A phenylalanine sits on a helix of the pyocin activator protein PrtN from Morganellaceae, with an aspartate about two turns before it and a glutamate about one turn after. This stretch, hydrophobic in the middle and acidic on either side, is the target site for a nanobody of 124 residues.

Target sequence: MIKTKNEPHILPAVKPYSQQLYDLYQVAQFLKENGDSPTDILEKMRNKHYPTPNSLIKGGERYKQAPWTLEEVVDLLDIQALNHDIEYLNKLSNRKK

Starting nanobody: EVQLVESGGGVVQPGGSLRLSCAASGFTLSSYPMYWYRQAAGIERELIAAIYPTGLTEYVDSVKGRFTISRDNSENTMYLQMNSLRAEDTGLYYCARQDSLYGPVISGKRLLSWGQGTLVTVSS

Folding the sequences together gives this model.
């Protein structure tokens, strides 16, 4: 139940890159609920070669090949950080039209 | 109306294989997070595998390497290929759709639409 202190809500992912980021959040949450620590999640994300949040958000050649970082896992599970990035990606994708 | 119909359960020996199907109607299966859960007698349903709209998959450790979740979007159907089955895999298997395309997916707060389940029995 949402309390009076405004528990965060995740913004709708309405574009391809924001949907990819939301799916990455769901994978991380799945692993966390299965008992994985942030370092366990990090290792599994690296082994599956999933695109990193930075590669989706920032672009650029240095992010395409960079491995997942622990900060990216932590931020992915931080709803405020996640919402900031979903909002940015939703806005960025709309400019293609 | 959202409907999920599981099939493919049965009785197999340890080491055997089964393929479960989840036929979806009333929605486009590939647009939603989709899950397999299982339930042994006297235990709460256990999430065991997920496939997400962009095609990412995950598994709990106890089935990883033995089970494979997949989907056929042209048939609007999700599958669970179960290999190297063990007695501990016995239970009722459910497919589930996450009803929300956004929002938190915290344990106990997932809003899910369920199938009726298909029984898998692994016994020798």
């Amino acid at each position: 139940m949402i309390k009076t202190k405004n528990e965060p809500h995740i913004l709708p992912a309405v574009k391809p890159y924001s949907q990819q980021l939301y799916d990455l959040y769901q994978v991380a949450q799945f692993l966390k609920e299965n008992g994985d620590s942030p370092t366990d999640i990090l290792e599994k994300m690296r082994n599956k070669h999933y695109p990193t949040p930075n590669s989706l958000i920032k672009g650029g050649e240095r992010y395409k090949q960079a491995p997942w970082t622990l900060e990216e896992v932590v931020d992915l599970l931080d709803i405020q950080a996640l919402n900031h990035d979903i909002e940015y990606l939703n806005k960025l994708s709309n400019r293609k039209k | 109306e959202v409907q999920l119909v599981e099939s493919g359960g049965g009785v197999v020996q340890p080491g055997g294989s089964l393929r479960l199907s989840c036929a979806a109607s009333g929605f486009t299966l590939s647009s939603y997070p989709m899950y397999w859960y299982r339930q042994a007698a006297g235990i709460e349903r256990e999430l065991i595998a997920a496939i997400y709209p962009t095609g990412l998959t995950e598994y709990v450790d106890s089935v990883k390497g033995r089970f494979t979740i997949s989907r056929d979007n042209s048939e609007n159907t999700m599958y669970l290929q179960m290999n190297s089955l063990r007695a501990e895999d016995t239970g009722l298997y459910y497919c589930a759709r996450q009803d929300s395309l956004y929002g938190p997916v915290i344990s106990g707060k997932r809003l899910l639409s369920w199938g009726q389940g298909t029984l898998v029995t692994v016994s020798s």

Every complex described here is a computed model, and every binding outcome is a prediction drawn from such models. Numbering runs sequentially along each chain rather than following an antibody scheme.

At the start, the binder's L47, A50, E58 and V60 surround that phenylalanine, target F30. CDR2 lies against target D23, Q26 and V27 and extends to K48 and Y50. CDR3 reaches from target E33 to the loop near the target's N terminus. Each variant is compared with the baseline, the best design up to that point.

## Variant 1: position 52

Changing Y to F at position 52, in CDR2, leaves performance in silico about level. Both rings rest against target D23, Q26 and V27, but phenylalanine lacks the hydroxyl and loses the hydrogen bond to the Q26 backbone. That bond seems dispensable in this setting. The baseline keeps Y52.

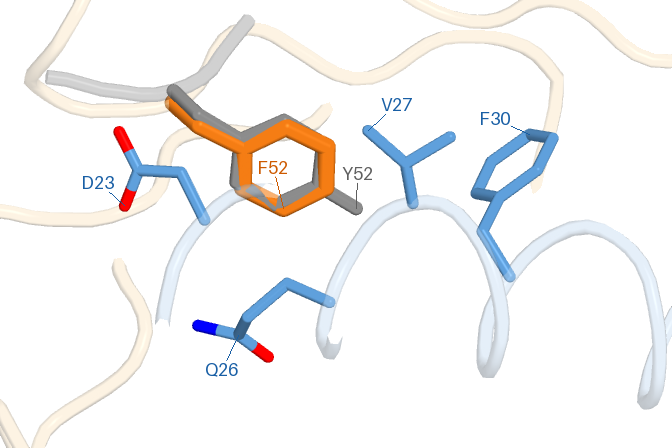
Y to F at position 52, with the old side chain gray, the new one orange, and target D23, Q26, V27 and F30 blue. Here and below, any dashes link polar atoms that lie close in one sampled model; the discussion ignores those that don't recur across predictions.

## Variant 2: positions 52 and 58

With Y to K at position 52 and E to N at position 58, the design underperforms badly in silico. It has no reliable modeled placement. Lysine removes the ring lying on the target helix, while neutral asparagine cannot reproduce the salt bridge from binder E58 to target K48. Either loss could be responsible.

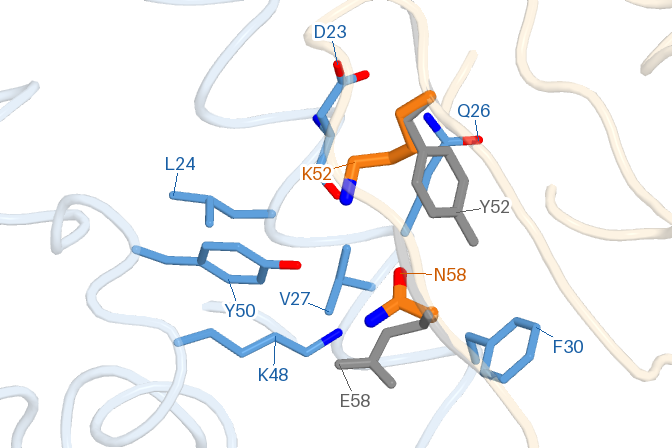
Y to K at position 52 and E to N at position 58, overlaid on the earlier pose near target D23, V27, F30 and K48.

## Variant 3: position 98

Q to D at position 98, in CDR3, underperforms the baseline in silico. Glutamine hydrogen bonds to target Q26, which the shorter aspartate scarcely reaches. Binder Y102 gains contacts with target A13, Q19 and Y22, but these apparently do not compensate.

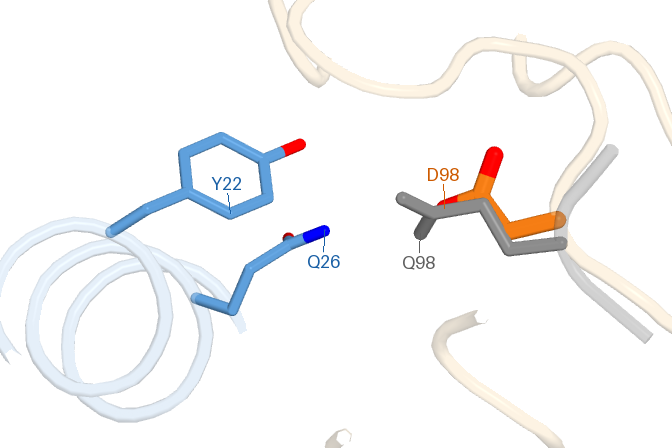
Q to D at position 98, beside target Y22 and Q26.

## Variant 4: positions 52 and 110

Pairing Y to K at position 52 with R to K at position 110 gives a variant that underperforms severely in silico. Its position on the target is uncertain. In the baseline, R110 of CDR3 forms a salt bridge with target E33. Lysine preserves that positive charge, so the lost ring at 52 is the likelier cause, though it is not isolated.

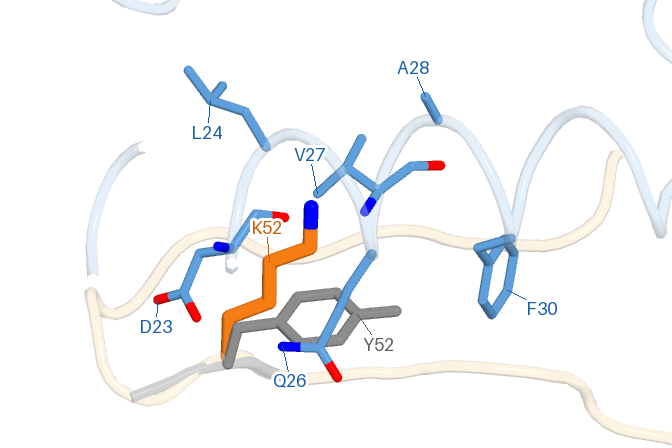
Y to K at position 52, overlaid on the earlier pose near target D23, Q26, V27 and F30.

## Variant 5: positions 53 and 58

This variant carries P to H at position 53 and E to D at position 58, and it greatly underperforms in silico. No dependable complex emerges. Binder P53 only grazes target Q19 and D23, whereas binder E58 lies along target V27, F30 and L31 and pairs with K48. Aspartate may be too short for both jobs, or histidine may disturb CDR2.

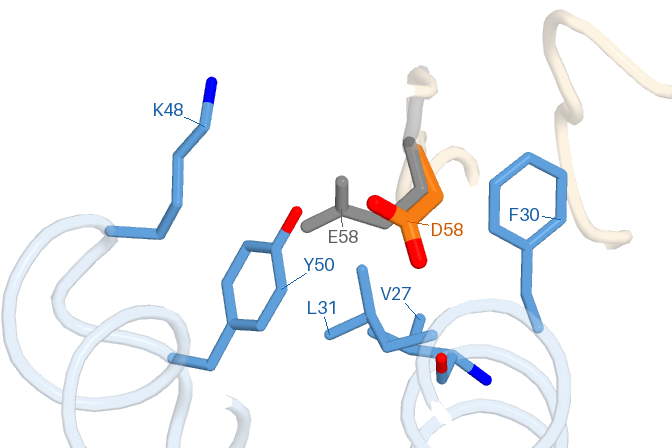
E to D at position 58, among target V27, F30, L31, K48 and Y50.

## Variant 6: positions 52 and 58

Together, Y to Q at position 52 and E to I at position 58 underperform by a wide margin in silico. The placement is too uncertain to reveal new contacts. Glutamine offers hydrogen bonding without a ring, and isoleucine offers hydrophobic surface without a charge for target K48, so each plausibly replaces only part of what is removed.

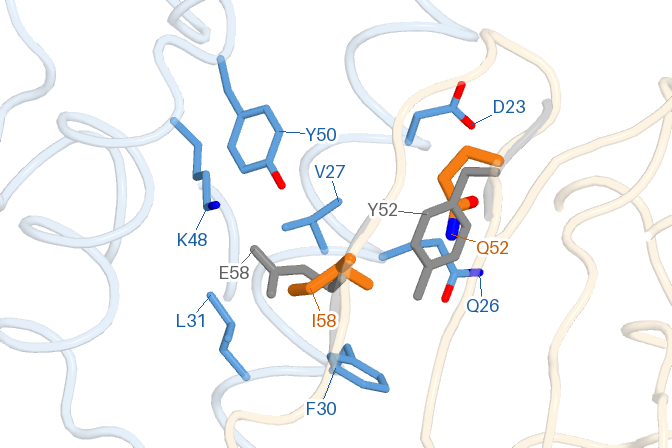
Y to Q at position 52 and E to I at position 58, near target D23, Q26, F30 and K48.

## Variant 7: position 106

I to T at position 106, in CDR3, outperforms the baseline in silico. Both side chains make only marginal contact with target Q29 and E33, so the contacts do not explain the gain. A small polar residue may simply suit these polar surroundings. T106 is carried forward.

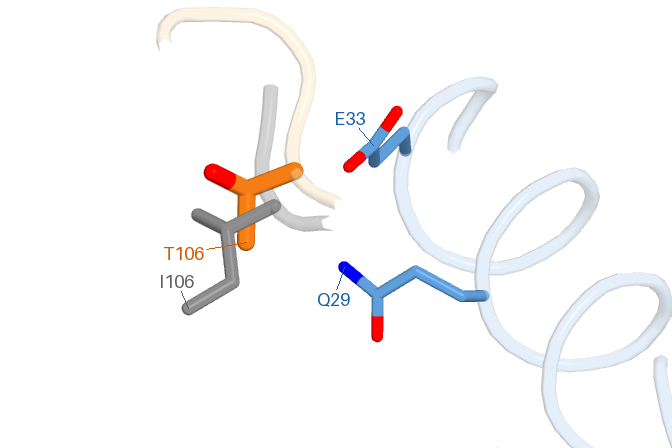
I to T at position 106, beside target Q29 and E33.

## Variant 8: positions 98 and 104

When Q to D at position 98 accompanies P to V at position 104, the design underperforms in silico. The hydrogen bond to target Q26 disappears again, and residue 104 leaves target H9 and I10 for I79. Binder G103 and V105 lose their backbone hydrogen bonds to target Y22 and Y25, suggesting that CDR3 shifts. Since D98 is unfavorable alone, valine's share is unclear.

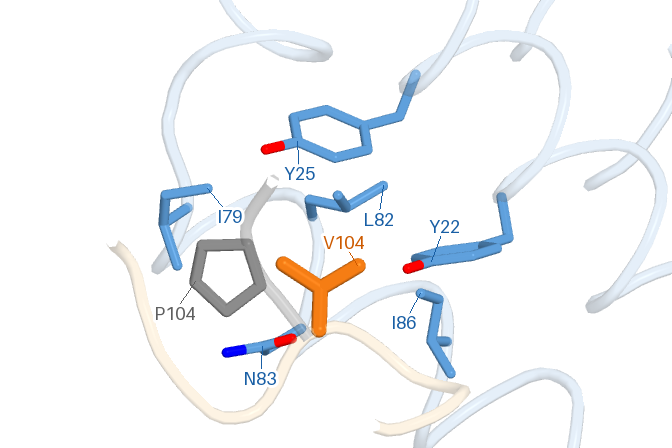
P to V at position 104, with the old binder overlaid on the new pose near target Y22, Y25 and I79.

## Variant 9: positions 52 and 98

Combining Y to F at position 52 with Q to D at position 98 makes the design underperform sharply in silico. The ring keeps its packing, but both positions lose their hydrogen bonds to target Q26, and the CDR3 backbone loses its bonds to target Y22 and Y25. The tyrosine hydroxyl may matter more once binder Q98 is gone.

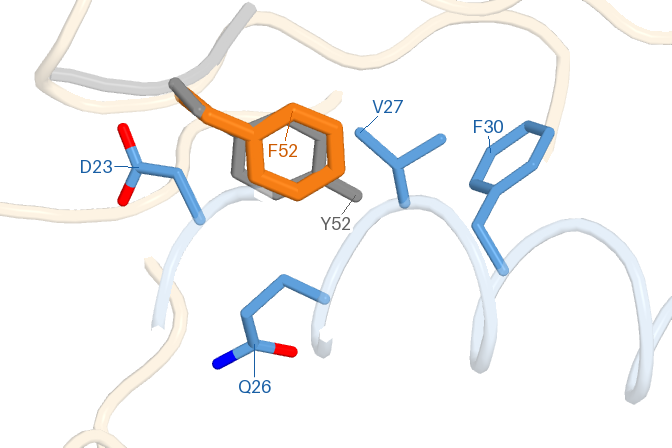
Y to F at position 52, against target D23, Q26, V27 and F30.

## Variant 10: positions 57 and 102

The changes are T to Y at position 57 and Y to M at position 102, and the pair outperforms the baseline in silico. Residue 57, in CDR2, keeps its backbone hydrogen bonds to target K48 and Y50 and now also packs against K48, whose long aliphatic stem suits a ring. In CDR3, methionine touches target P12 as tyrosine does. The added packing is the more visible explanation, and both changes enter the baseline.

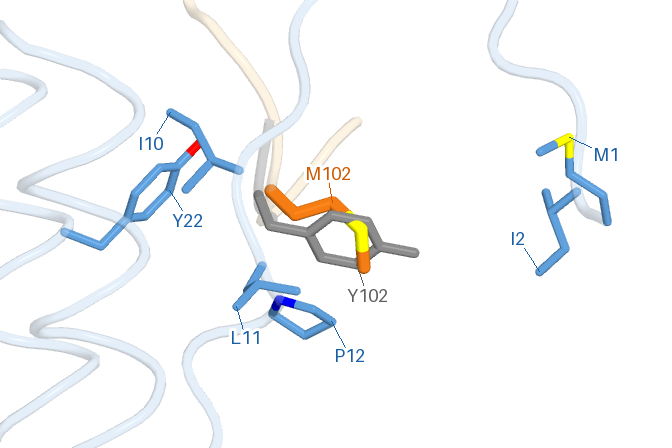
Y to M at position 102, near target I10, L11, P12 and Y22.

## Variant 11: position 56

L to Y at position 56, in CDR2, roughly matches the baseline in silico. Leucine sits among target D23, L24, V27 and Y50. Tyrosine gives up V27 but reaches target P51 and hydrogen bonds to Q20, in what looks like an even trade. L56 stays.

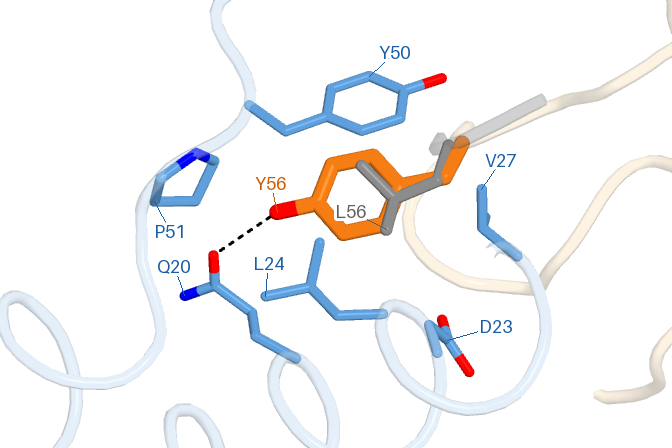
L to Y at position 56, among target Q20, D23, L24, V27, Y50 and P51.

## Variant 12: positions 50 and 107

A variant with A to W at position 50 and S to K at position 107 underperforms heavily in silico. It cannot be placed with confidence. Binder A50 lies directly against target F30, where tryptophan probably lacks room. Binder S107 holds target E33 through its backbone, which lysine could in principle still do, but neither change is tested alone.

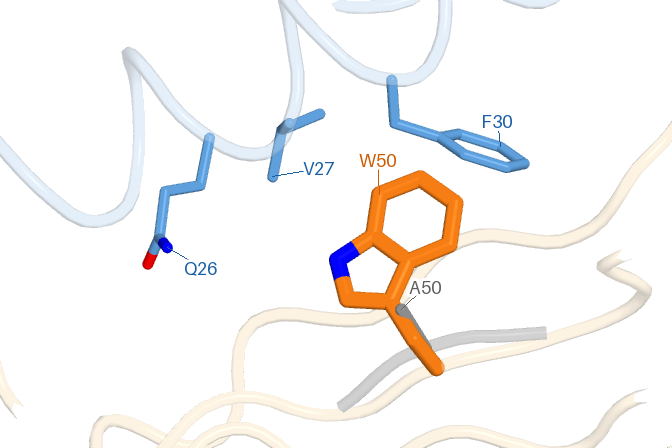
A to W at position 50, facing target Q26, V27 and F30.

## Variant 13: positions 53 and 106

P to N at position 53 plus T to R at position 106 underperforms markedly in silico. Asparagine, like proline, hardly meets target D23. Arginine trades threonine's faint contacts for a salt bridge with target E7. These contacts do not account for the drop, and they show that a new salt bridge is no guarantee of improvement.

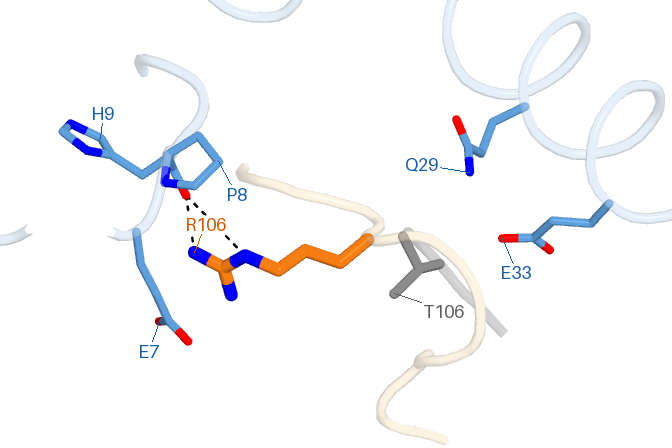
T to R at position 106, with target E7, P8, H9, Q29 and E33.

## Variant 14: positions 56 and 102

With L to H at position 56 and M to D at position 102, the nanobody underperforms steeply in silico. Histidine retains target V27 and Y50 but loses D23 and L24. Aspartate only brushes target I10, P12 and Y22, where methionine rests on P12. Both changes put polar groups against largely nonpolar surfaces, which may explain the cost.

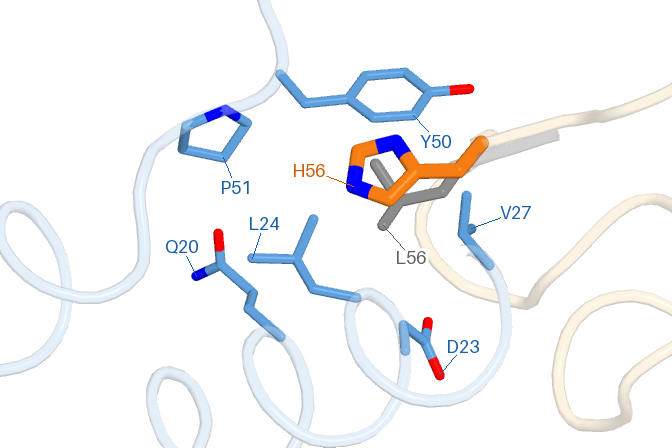
L to H at position 56, near target D23, L24, V27 and Y50.

## Variant 15: positions 33 and 54

Next come P to L at position 33, in CDR1, and T to D at position 54, in CDR2, which together underperform drastically in silico. The modeled arrangement is unreliable. In the baseline, binder P33 touches target Q26, while binder T54 fits against target Q19, Q20 and D23, bonding to D23 through both side chain and backbone. An aspartate there would probably repel D23, although leucine may also contribute.

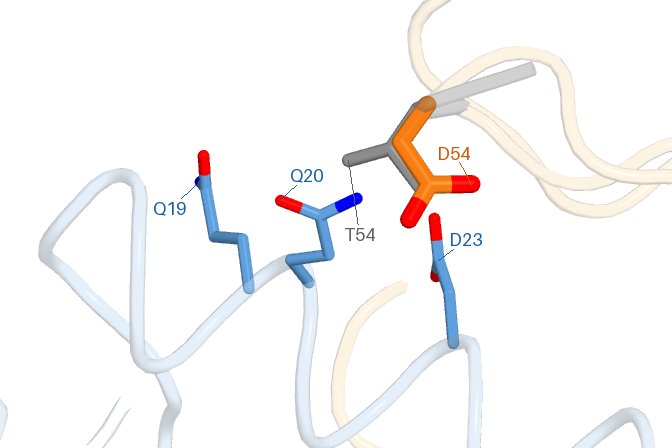
T to D at position 54, overlaid on the earlier pose beside target Q19, Q20 and D23.

## Variant 16: positions 54 and 106

T to N at position 54, joined by T to Y at position 106, underperforms by a large margin in silico. Again there is no trustworthy complex. Asparagine is neutral, so charge repulsion cannot explain this result. Threonine's compact fit against target D23 may be hard to replace, or tyrosine may be too bulky near target Q29 and E33.

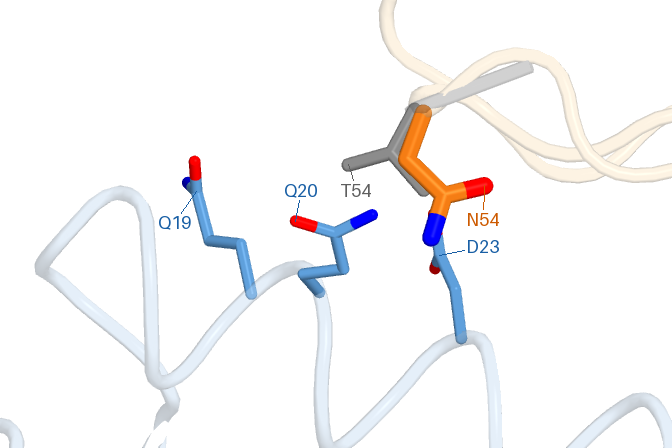
T to N at position 54, overlaid on the earlier pose beside target Q19, Q20 and D23.

## Variant 17: positions 53 and 102

Changing P to I at position 53 and M to Y at position 102 yields a design that outperforms the baseline in silico. Isoleucine packs against target Q19 and makes a backbone hydrogen bond to D23, plausibly using the amide hydrogen that proline lacks. The restored tyrosine extends beyond target P12 to L11, A13 and Y22, and bonds to the A13 backbone. Either or both may supply the gain, and both are kept.

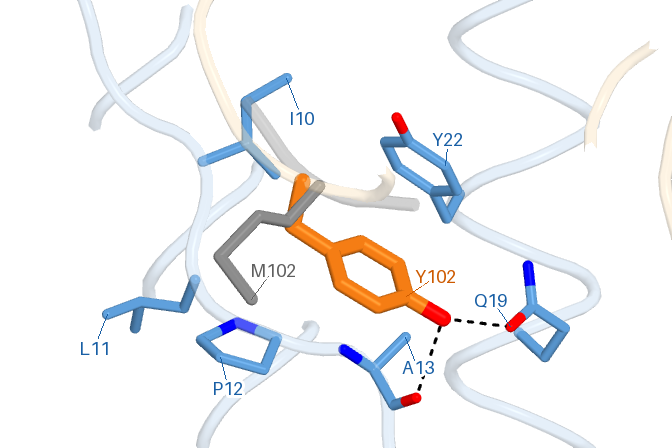
M to Y at position 102, among target L11, P12, A13 and Y22.

## Variant 18: position 57

Y to T at position 57 strongly underperforms in silico. The backbone hydrogen bonds to target K48 and Y50 survive, but the packing against K48 is lost. This single change isolates the value of the tyrosine and suggests that its ring adds something the backbone bonds cannot provide.

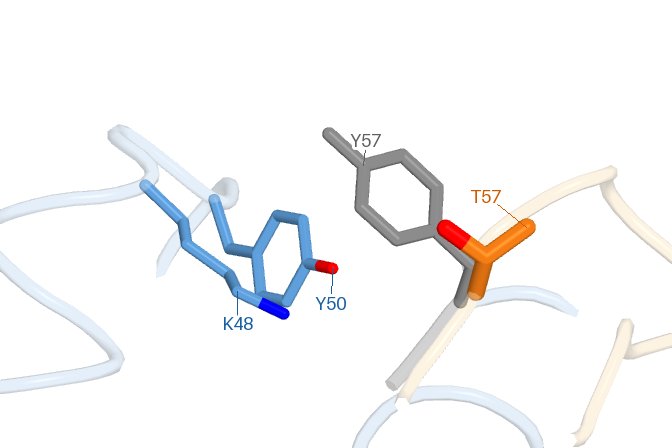
Y to T at position 57, beside target K48 and Y50.

## Variant 19: positions 33 and 57

With P to A at position 33 and Y to T at position 57, the design underperforms severely in silico. Proline and alanine both merely skim target Q26. The ring against target K48 is gone, and binder I53 and L56 lose contact with target Q19 and L24, respectively. Threonine at 57 is costly by itself, so little can be concluded about alanine.

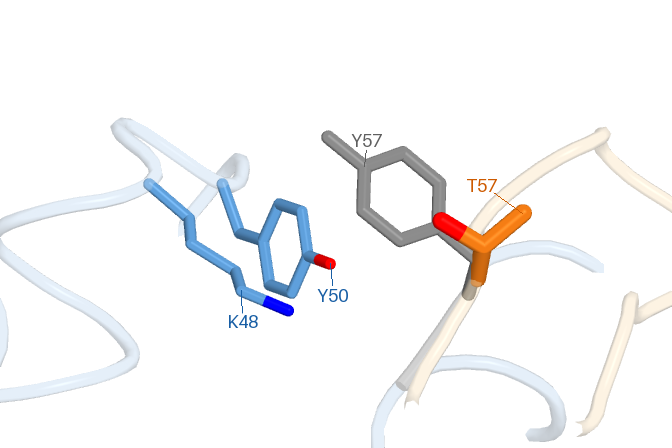
Y to T at position 57 in this paired variant, with target K48 and Y50.

## What the target wants

The best design is variant 17, which far outperforms the starting nanobody in silico. Its net changes are P to I at position 53, T to Y at position 57 and I to T at position 106.

Final sequence: EVQLVESGGGVVQPGGSLRLSCAASGFTLSSYPMYWYRQAAGIERELIAAIYITGLYEYVDSVKGRFTISRDNSENTMYLQMNSLRAEDTGLYYCARQDSLYGPVTSGKRLLSWGQGTLVTVSS

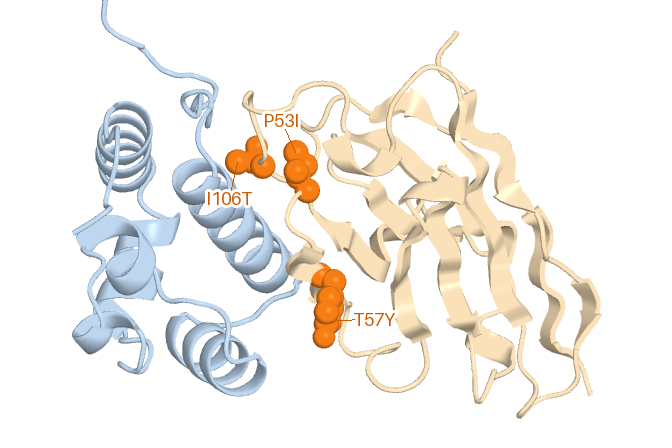
The whole final complex, with the target pale blue, the binder pale orange and the side chains that differ from the start as orange spheres.

The predictions favor a CDR2 fitted closely to the target helix. They prefer an aromatic ring at binder position 52, threonine at 54 for target D23, and leucine or tyrosine at 56. Tyrosine at 57, lying against target K48, has the clearest individual support, while isoleucine at 53 is favored as part of a pair. Around target F30, the preferred designs keep a small residue at binder position 50 and a glutamate at 58 that also reaches target K48.

In CDR3, the predictions favor glutamine at 98 for target Q26 and threonine at 106. The best design also has tyrosine at 102 against the loop around target P12, and retains binder S107 and R110 at target E33.

The models argue against aspartate at binder position 98 and against trading the ring at 57 for threonine. With less certainty, because the evidence comes from paired changes, they also discourage losing the ring at 52, adding bulk at 50 or 106, shortening or neutralizing 58, replacing threonine at 54, and placing histidine at 56 or an acid at 102.